# Designing an antibody Fv against ribosomal protein bS6

The target is bS6, a protein of the small ribosomal subunit, here from Chloroflexota bacteria. Its site consists mostly of β-strands, bordered by loops and a short helical stretch.

Target sequence: MSKNRIYELTVLIHPQLEEDARKQLVEQITKMVSVGEGADEQIAVTHWGSRSMAYEIKNSREAYYVYFEGPMDGSKIREVERQFTYNDDILRYLFVRKED

Starting Fv: VH: QVQLQQSDAELVKPGASVKISCKASGYTSSPGLIHWVKQKPEQGLEWIGYIVIRYGITKYNEKFKGKATLTADKSSSTAYMQLNSLTSEDSAVYFCKMGIYGYWGQGTTLTVSS VL: DIVMTQSQKFMSTSLGNRVSVTCKASQNVKMVLAWFQQKPGQSPKTLIYSTNYRASGVPDRFTGSGSGTDFTLTINNVQSEDLAEYFCQQFYSDVETFGGGTKLEIK

Structure prediction before any mutation:
């Protein structure tokens, strides 16, 4: 009965990343989490903009917040998280499964 | 399960203000992004804006800036919408909803009697 | 703002038929579109999200299709409980607009 395919993803991006590079990173993220070729177009992306953080991460007390919601491939999440950890432009991330 | 419980119907006079609540339960680590929607009879649905309960981030439909003010109480997981300077045009059913998959509140009927 | 147009305000059909409800966006919204059902006197309920994903508990006789600017909700084998109004909504832009609605009557 539960659907395990809809997710939320919040990503905090380093504010020094320029707008064009940020757009490319956001597009890359949607493709990485999508369920198949072209499925990135089914993911809603909301830019919350720059906000202060409670503590410093990678020499920044601010982050650019981007929110993703939609169908994602749960089997890819661990690999995606690993790639985020190695990306210096990503300060934090959080996946939440929405269909319980 | 996520559930959205809205406050009771309101009957108010023109010029007054009203504050409608939407309490989210059954959530876990979600940001608590709550959308507000207006429905007048025979006019369909209008998106008012959203608030992210965890962060207090708001976005408004320009049509409703100045009319609606969205706030939240993170500790009670409750979103609020205040409607100001009420007129008969504000009489409607107001819904809150969460997410693209749409957990909808039961709606709050506002009647502004002239 | 992105305008969502449902050109069919009213539709009438018989039990067992197939109906198609259409929704047109004024600009490309990719596939970030949902369909809602609102039965008389009730809150809206999500049928389809992201163009063609059925929400939990929605019968498989409801299907969604389209992309970009043209979207369709198809109801196969229409049942009496499908008497409702159907709305589309885009989630592509920060201002998330709704279609005007299509009321379905069942004879």
């Amino acid at each position: 009965m539960s659907k395990n395919r809809i997710y939320e993803l919040t990503v905090l991006i380093h504010p020094q990343l320029e707008e064009d590079a940020r757009k490319q990173l956001v597009e890359q993220i949607t493709k990485m989490v999508s369920v198949g070729e072209g499925a990135d177009e089914q993911i809603a992306v909301t830019h919350w903009g720059s906000r202060s953080m409670a503590y410093e991460i990678k020499n920044s007390r601010e982050a650019y917040y981007v929110y993703f919601e939609g169908p994602m491939d749960g089997s890819k999440i661990r690999e995606v998280e690993r790639q985020f950890t190695y990306n210096d432009d990503i300060l934090r991330y959080l996946f939440v499964r929405k269909e319980d | 399960q996520v559930q959205l419980q809205q406050s009771d119907a309101e009957l108010v006079k023109p010029g007054a203000s009203v504050k409608i609540s939407c309490k989210a339960s059954g959530y876990t680590s979600s940001p608590g992004l709550i959308h507000w929607v207006k429905q007048k009879p025979e006019q369909g649905l209008e998106w008012i804006g959203y608030i992210v309960i965890r962060y207090g981030i708001t976005k408004y439909n320009e049509k409703f800036k100045g009319k609606a003010t969205l706030t939240a109480d993170k500790s009670s997981s409750t979103a609020y919408m205040q409607l100001n300077s009420l007129t008969s045009e504000d009489s409607a059913v107001y819904f809150c909803k969460m997410g693209i998959y749409g957990y909808w509140g039961q709606g709050t009927t506002l009647t502004v009697s002239s | 703002d992105i305008v969502m147009t449902q050109s069919q305000k009213f539709m009438s059909t018989s039990l067992g038929n197939r109906v198609s409800v259409t929704c047109k966006a004024s600009q490309n919204v990719k596939m970030v579109l949902a369909w809602f059902q609102q039965k008389p006197g009730q809150s809206p309920k999500t049928l389809i999200y992201s163009t063609n994903y059925r929400a939990s508990g929605v019968p498989d006789r409801f299907t969604g299709s389209g992309s970009g600017t043209d979207f369709t909700l198809t109801i196969n084998n229409v049942q009496s409980e499908d008497l409702a109004e159907y709305f589309c909504q885009q989630f592509y832009s920060d201002v998330e607009t709704f279609g005007g609605g299509t009321k379905l009557e069942i004879k």

All structures and binding changes here come from computation, with nothing measured at the bench.

Binder residues carry H: (heavy) or L: (light) and are numbered sequentially along each chain; unprefixed residues are the target's. Initially, the heavy chain surrounds Trp48 and reaches Glu8 and Glu69, while the light chain meets Ile6, Glu41, Gln42 and Pro71. Each mutant is built on, and compared with, the best design so far, called the template.

## Mutant 1: CDR-H1

Q: Is predicted binding worse or better with H:p.Ser29Phe?

A: Neither; it is essentially unchanged. Like the serine, the phenylalanine only grazes Leu94 and Val96, so its larger nonpolar surface apparently goes unused. The template stays.

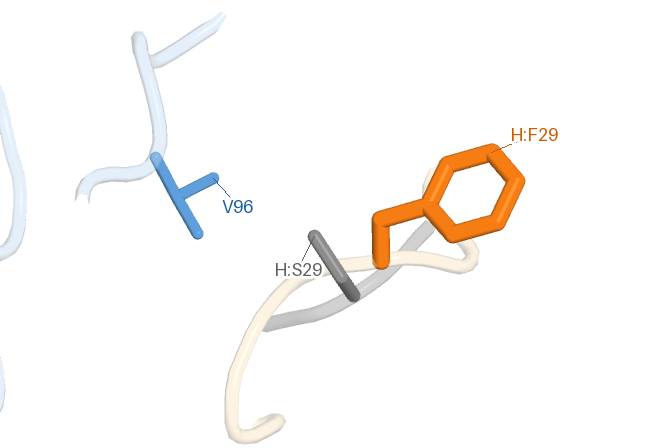
H:p.Ser29Phe near Val96, with the old side chain gray, the new one orange and target residues blue. In every panel, a dashed line is a polar contact in that particular model; the text goes by what most predictions agree on, which may be fewer bonds.

## Mutant 2: light-chain framework

Q: True or false: L:p.Tyr49Phe makes the Fv a weaker binder.

A: False, it is predicted to become stronger. Both rings rest against Ile6 and differ only by a hydroxyl. That polar group may be unwelcome beside a hydrocarbon side chain, where it would lose water without gaining a partner. This mutant becomes the template.

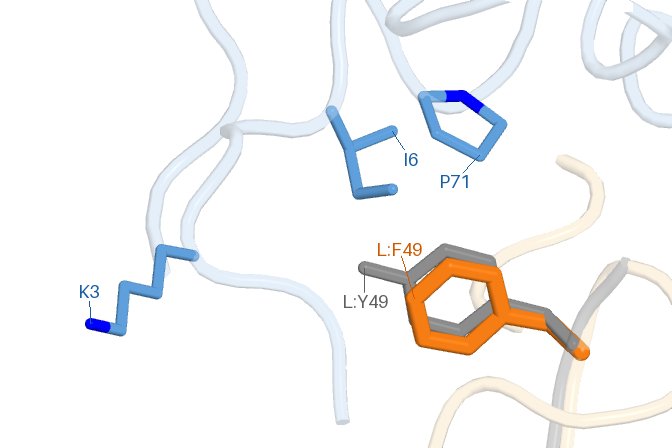
L:p.Tyr49Phe with Lys3, Ile6 and Pro71.

## Mutant 3: CDR-H3

Q: With H:p.Met98Asp, is binding tightened or loosened?

A: Seemingly neither, in the model. The methionine only skims Lys98, and the aspartate finds no lasting partner despite the attraction of opposite charges. The Fv shifts position, trading a few contacts elsewhere. The template stays.

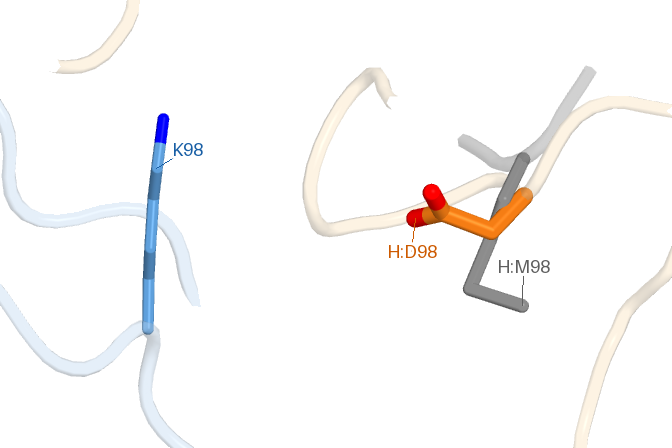
H:p.Met98Asp near the target's Lys98.

## Mutant 4: light-chain framework

Q: What happens to binding when the Fv carries L:p.Phe49Arg?

A: It is predicted to deteriorate sharply. The arginine still meets Ile6 and adds a hydrogen bond to the Asn4 backbone, but the Fv moves and H:Tyr101 loses Ile6. A flexible, charged side chain seems a poor substitute for a ring on this nonpolar patch. The mutation is dropped.

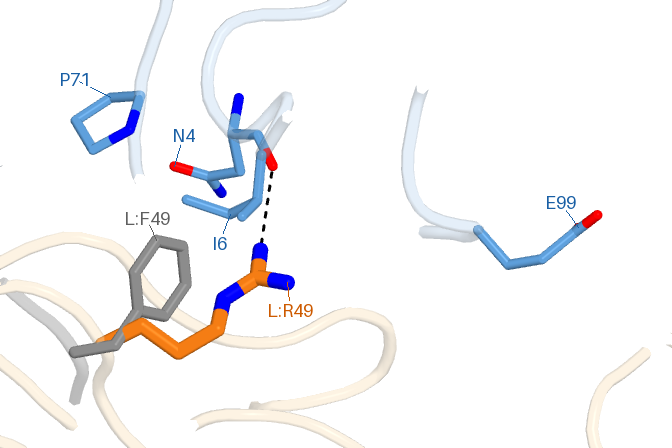
L:p.Phe49Arg with Asn4, Ile6, Pro71 and Glu99.

## Mutant 5: light-chain framework and CDR-L2

Q: Is predicted binding worse or better with L:p.Phe49Tyr + L:p.Tyr53Asn?

A: Worse. L:Tyr49 touches Ile6 and Pro71, but restores the hydroxyl whose removal helped in mutant 2. The small asparagine hardly reaches Gln42 and Pro71, which L:Tyr53 covers. That lost cover may add to the cost, though it is not tested alone. The template stays.

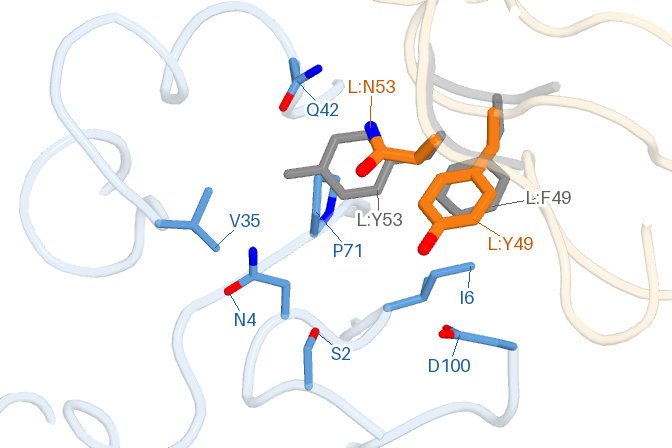
L:p.Phe49Tyr + L:p.Tyr53Asn with Asn4, Ile6, Gln42 and Pro71.

## Mutant 6: CDR-H2 and CDR-L2

Q: True or false: H:p.Tyr50Lys + L:p.Asn52Lys weakens binding.

A: True, the model has it weaker. H:Tyr50 lies against Thr46 and Trp48; the lysine hydrogen-bonds to Thr46 and still touches Trp48, but H:Pro31 and H:Tyr55 lose that tryptophan. L:Lys52 gives up the asparagine's hydrogen bond to Gln42. Either disturbance could be responsible, and neither mutation is kept.

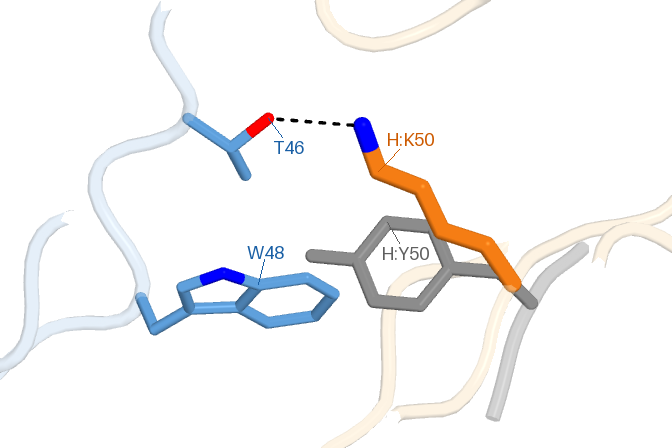
H:p.Tyr50Lys with Thr46 and Trp48.

## Mutant 7: CDR-L1

Q: With L:p.Lys30Arg + L:p.Met31Arg, is binding tightened or loosened?

A: Tightened, by the look of the prediction. Both positions keep their contact with Glu41, and L:Arg31 retains the methionine's contact with Gln42 and its backbone-to-backbone hydrogen bond with Glu41. Extra positive charge plausibly suits this acidic edge, although no salt bridge appears. Elsewhere, H:Tyr55 gains a backbone hydrogen bond to Arg51. The pair shares the credit and enters the template.

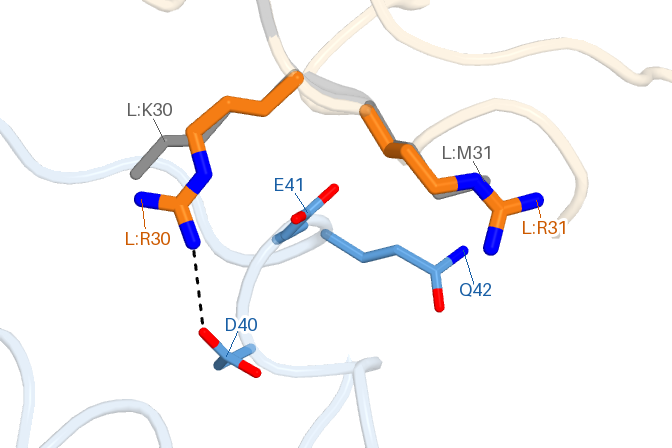
L:p.Lys30Arg + L:p.Met31Arg with Asp40, Glu41 and Gln42.

## Mutant 8: CDR-L1 and CDR-L2

Q: What happens to binding with L:p.Arg31Lys + L:p.Tyr53Arg?

A: It probably stays level, according to the model. The lysine preserves the arginine's charge and its contacts with Glu41 and Gln42. L:Arg53 keeps Pro71 and exchanges the tyrosine's Gln42 contact for a hydrogen bond to Asn4. Both look tolerable, unless opposite effects cancel. The template stays.

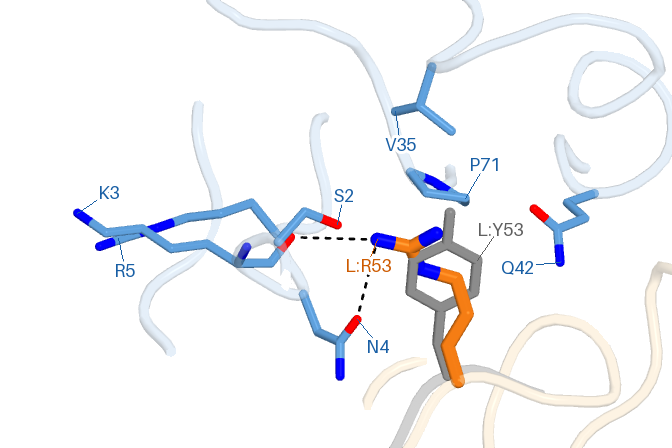
L:p.Tyr53Arg with Asn4, Gln42 and Pro71.

## Mutant 9: CDR-H2 and light-chain framework

Q: Is predicted binding worse or better with H:p.Tyr55Gly + L:p.Phe49Trp?

A: Far worse, and the Fv cannot be placed reliably. Glycine removes a ring that lies against Trp48 and Tyr65, while tryptophan enlarges the ring beside Ile6. A gap in one place or crowding in the other could explain it. Both are discarded.

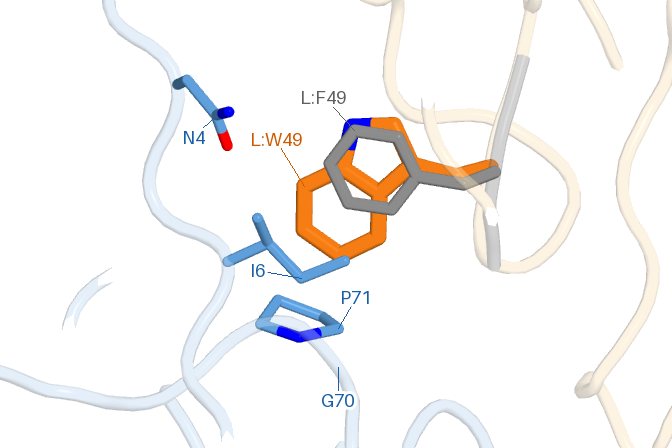
L:p.Phe49Trp laid onto the template's pose, with Asn4, Ile6, Gly70 and Pro71.

## Mutant 10: CDR-H2 and CDR-L3

Q: True or false: H:p.Tyr50His + L:p.Phe91Trp weakens binding.

A: True, weaker binding is predicted. The histidine hydrogen-bonds to Trp48 but lacks the tyrosine's close fit against Thr46 and Trp48. L:Trp91 settles against Ala44, which the phenylalanine only brushes. As in mutant 6, H:Pro31 and H:Tyr55 lose Trp48, suggesting that H:Tyr50 supports its neighbours, though neither mutant isolates it. The template stays.

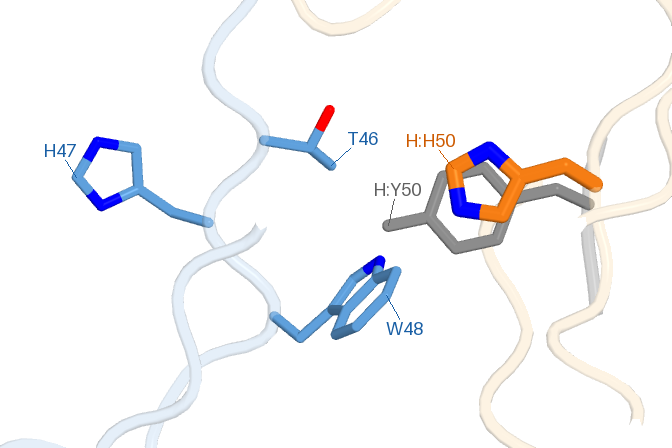
H:p.Tyr50His with Thr46, His47 and Trp48.

## Mutant 11: CDR-H1 and CDR-H2

Q: With H:p.Leu33Arg + H:p.Tyr55Arg, is binding tightened or loosened?

A: Greatly loosened, the model suggests, with no trustworthy binding arrangement. In the template, H:Leu33 meets Tyr67 and H:Tyr55 meets Trp48 and Tyr65. Two long, charged side chains may be hard to accommodate on this aromatic surface, close to Arg51. Neither is carried forward.

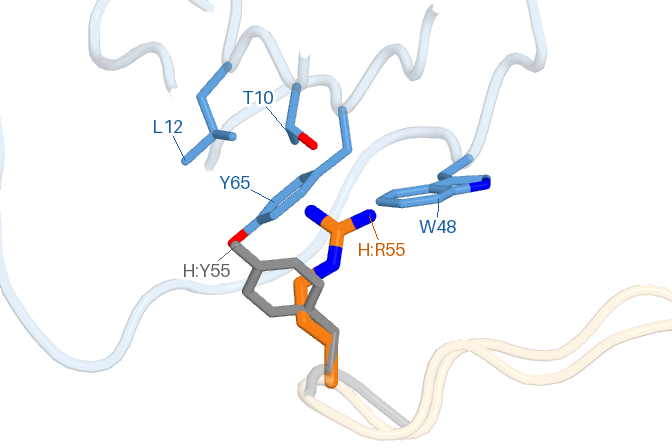
H:p.Tyr55Arg laid onto the template's pose, with Thr10, Leu12, Trp48 and Tyr65.

## Mutant 12: CDR-H1 and CDR-H2

Q: What happens to binding with H:p.Leu33Trp + H:p.Ile57Leu?

A: It is expected to deteriorate badly. H:Trp33 keeps Tyr67 and adds Thr46 and Trp48; H:Leu57 keeps Trp48 and Arg51 and adds Tyr65. These contacts do not explain the loss, and show that touching more of the target need not help. The template stays.

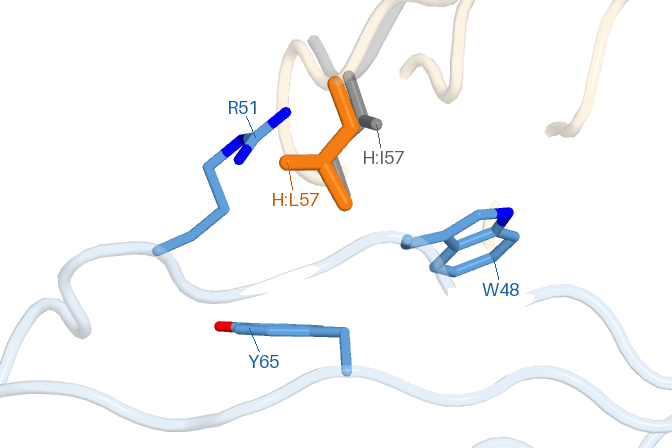
H:p.Ile57Leu with Trp48, Arg51 and Tyr65.

## Mutant 13: CDR-H3

Q: Is predicted binding worse or better with H:p.Gly99Glu?

A: Much worse, leaving the Fv's placement uncertain. The glycine sits at the fringe of Glu69 and Lys98. Glutamate may lack room, repel Glu69 or distort a loop that relies on glycine's flexibility. The glycine stays.

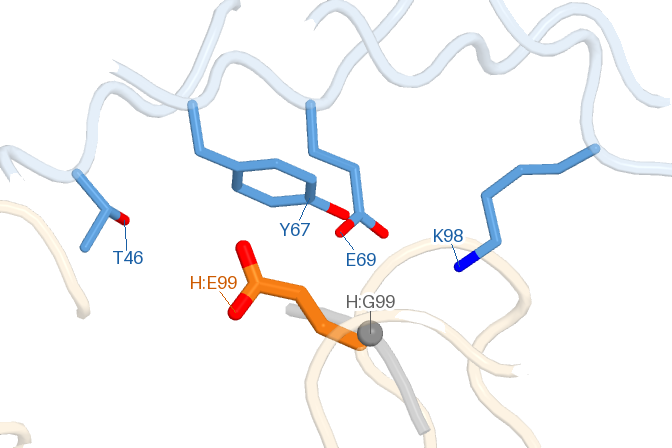
H:p.Gly99Glu laid onto the template's pose, with Thr46, Tyr67, Glu69 and Lys98.

## Mutant 14: CDR-H1 and CDR-L1

Q: True or false: H:p.Ser30Arg + L:p.Val32His weakens binding.

A: True, it becomes far weaker in the model. H:Arg30 replaces the serine's hydrogen bond to Glu8 with a salt bridge and reaches Val96 and the Arg97 backbone, but approaches the like-charged Lys98. L:His32 loses the valine's Ala44 contact and hydrogen-bonds to the Glu41 backbone, while L:Arg31 loses its hold on Glu41. Repulsion or that displacement may outweigh the new bonds. The template stays.

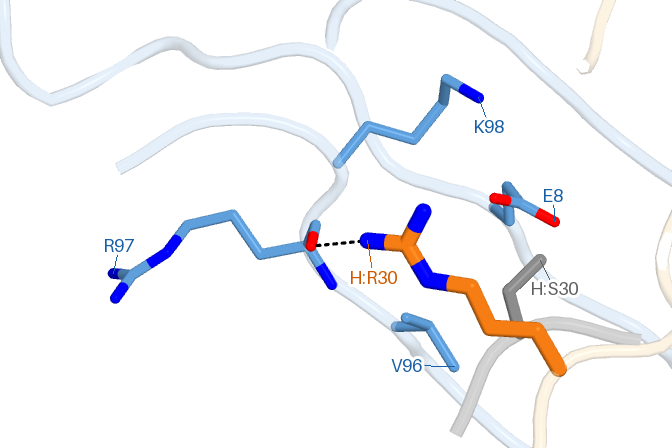
H:p.Ser30Arg with Glu8, Val96, Arg97 and Lys98.

## Mutant 15: CDR-H1 and CDR-L1

Q: With H:p.Ser30Pro + L:p.Arg31Phe, is binding tightened or loosened?

A: Markedly loosened, going by the prediction. Proline touches Leu94 but has no hydroxyl to offer Glu8. Phenylalanine stays against Glu41 and Gln42, without the arginine's charge or its backbone bond to Glu41. Each removes a polar anchor, so either could matter. Both are dropped.

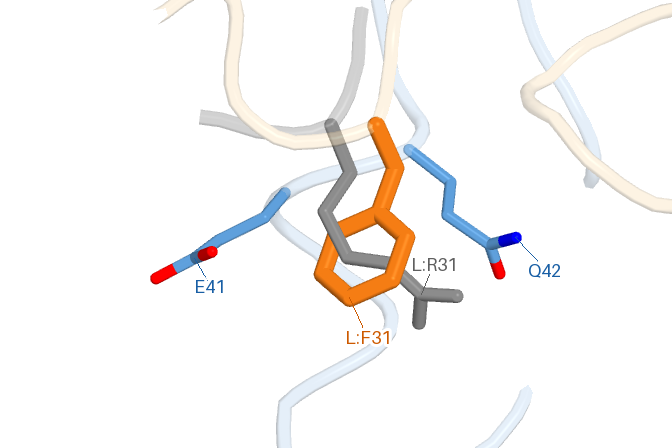
L:p.Arg31Phe with Glu41 and Gln42.

## Mutant 16: CDR-L1 and light-chain framework

Q: What happens to binding with L:p.Arg30Gly + L:p.Phe49Tyr?

A: It probably deteriorates, the model indicates. Glycine nearly abandons the arginine's contact with Glu41 and removes a positive charge. The tyrosine keeps Ile6 but brings back the hydroxyl disfavored earlier, so the glycine's own cost is unclear. The template stays.

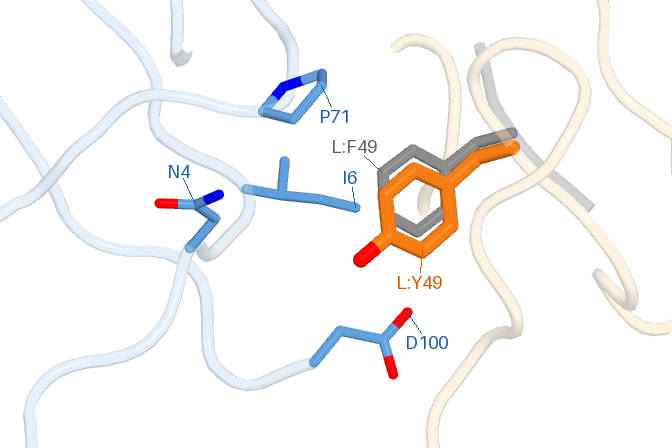
L:p.Phe49Tyr with Asn4, Ile6, Pro71 and Asp100.

## Mutant 17: CDR-L1 and CDR-L3

Q: Is predicted binding worse or better with L:p.Arg31His + L:p.Phe91Trp?

A: Far worse. The histidine keeps the arginine's contacts and adds a hydrogen bond to Glu41. L:Trp91 hydrogen-bonds to Thr46, whereas the phenylalanine only brushes Ala44. Those gains leave the result unexplained; reduced positive charge or the tryptophan's bulk might contribute. Neither is kept.

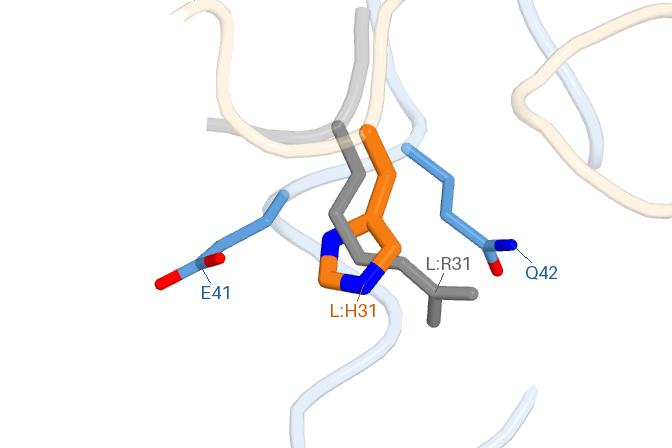
L:p.Arg31His with Glu41 and Gln42.

## Mutant 18: CDR-H3 and CDR-L3

Q: True or false: H:p.Ile100His + L:p.Glu96His weakens binding.

A: False, it is predicted to strengthen. H:His100 keeps the isoleucine's contact and backbone hydrogen bond with Glu69 but loses Ala44. L:His96, like the glutamate, has no lasting target contact. Elsewhere, H:Tyr50 gains a hydrogen bond to Trp48. A polar ring beside Glu69, or less negative charge facing an acidic site, may help, but the contacts single out neither. This mutant becomes the template.

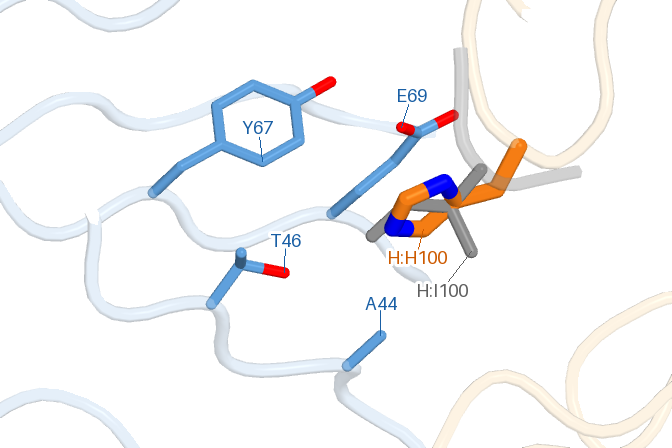
H:p.Ile100His with Ala44, Thr46, Tyr67 and Glu69.

## The resulting design

Mutant 18 is the best overall, carrying H:p.Ile100His + L:p.Lys30Arg + L:p.Met31Arg + L:p.Tyr49Phe + L:p.Glu96His. Its interface is modelled with confidence, and its predicted binding is far better than the starting Fv's.

Final Fv: VH: QVQLQQSDAELVKPGASVKISCKASGYTSSPGLIHWVKQKPEQGLEWIGYIVIRYGITKYNEKFKGKATLTADKSSSTAYMQLNSLTSEDSAVYFCKMGHYGYWGQGTTLTVSS VL: DIVMTQSQKFMSTSLGNRVSVTCKASQNVRRVLAWFQQKPGQSPKTLIFSTNYRASGVPDRFTGSGSGTDFTLTINNVQSEDLAEYFCQQFYSDVHTFGGGTKLEIK

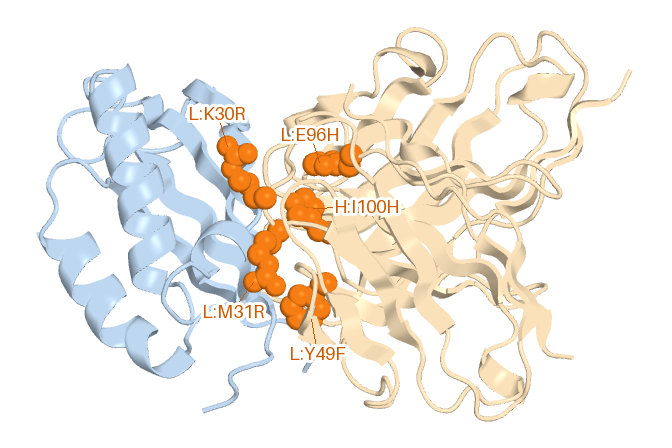
The final complex, with the target pale blue, the Fv pale orange and side chains that differ from the start as orange spheres.

## What bS6 wants from a binder

Around Trp48, Tyr65 and Tyr67, the predictions favor the existing aromatic and aliphatic set: H:Pro31, H:Leu33, H:Tyr50, H:Val52, H:Tyr55 and H:Ile57. Against Ile6, they favor a plain phenyl ring at L:49 over tyrosine or arginine.

Beside Glu41, they favor positive side chains at L:30 and L:31, with the backbone hydrogen bond from L:31 intact. L:Ser50, L:Asn52 and L:Tyr53 hold Gln42, and H:Ser30 offers Glu8 a small hydrogen-bond donor. At Glu69, the favored arrangement is backbone bonding from H:His100 and H:Tyr101, with glycine kept at H:99 and the histidine accompanied by L:His96.

The predictions discourage charged residues in the aromatic cluster, glutamate at H:99, and extra bulk at H:33 or L:91, although only the H:99 warning among these rests on a lone mutation. They also caution against adding hydrogen bonds or salt bridges at the expense of the existing fit.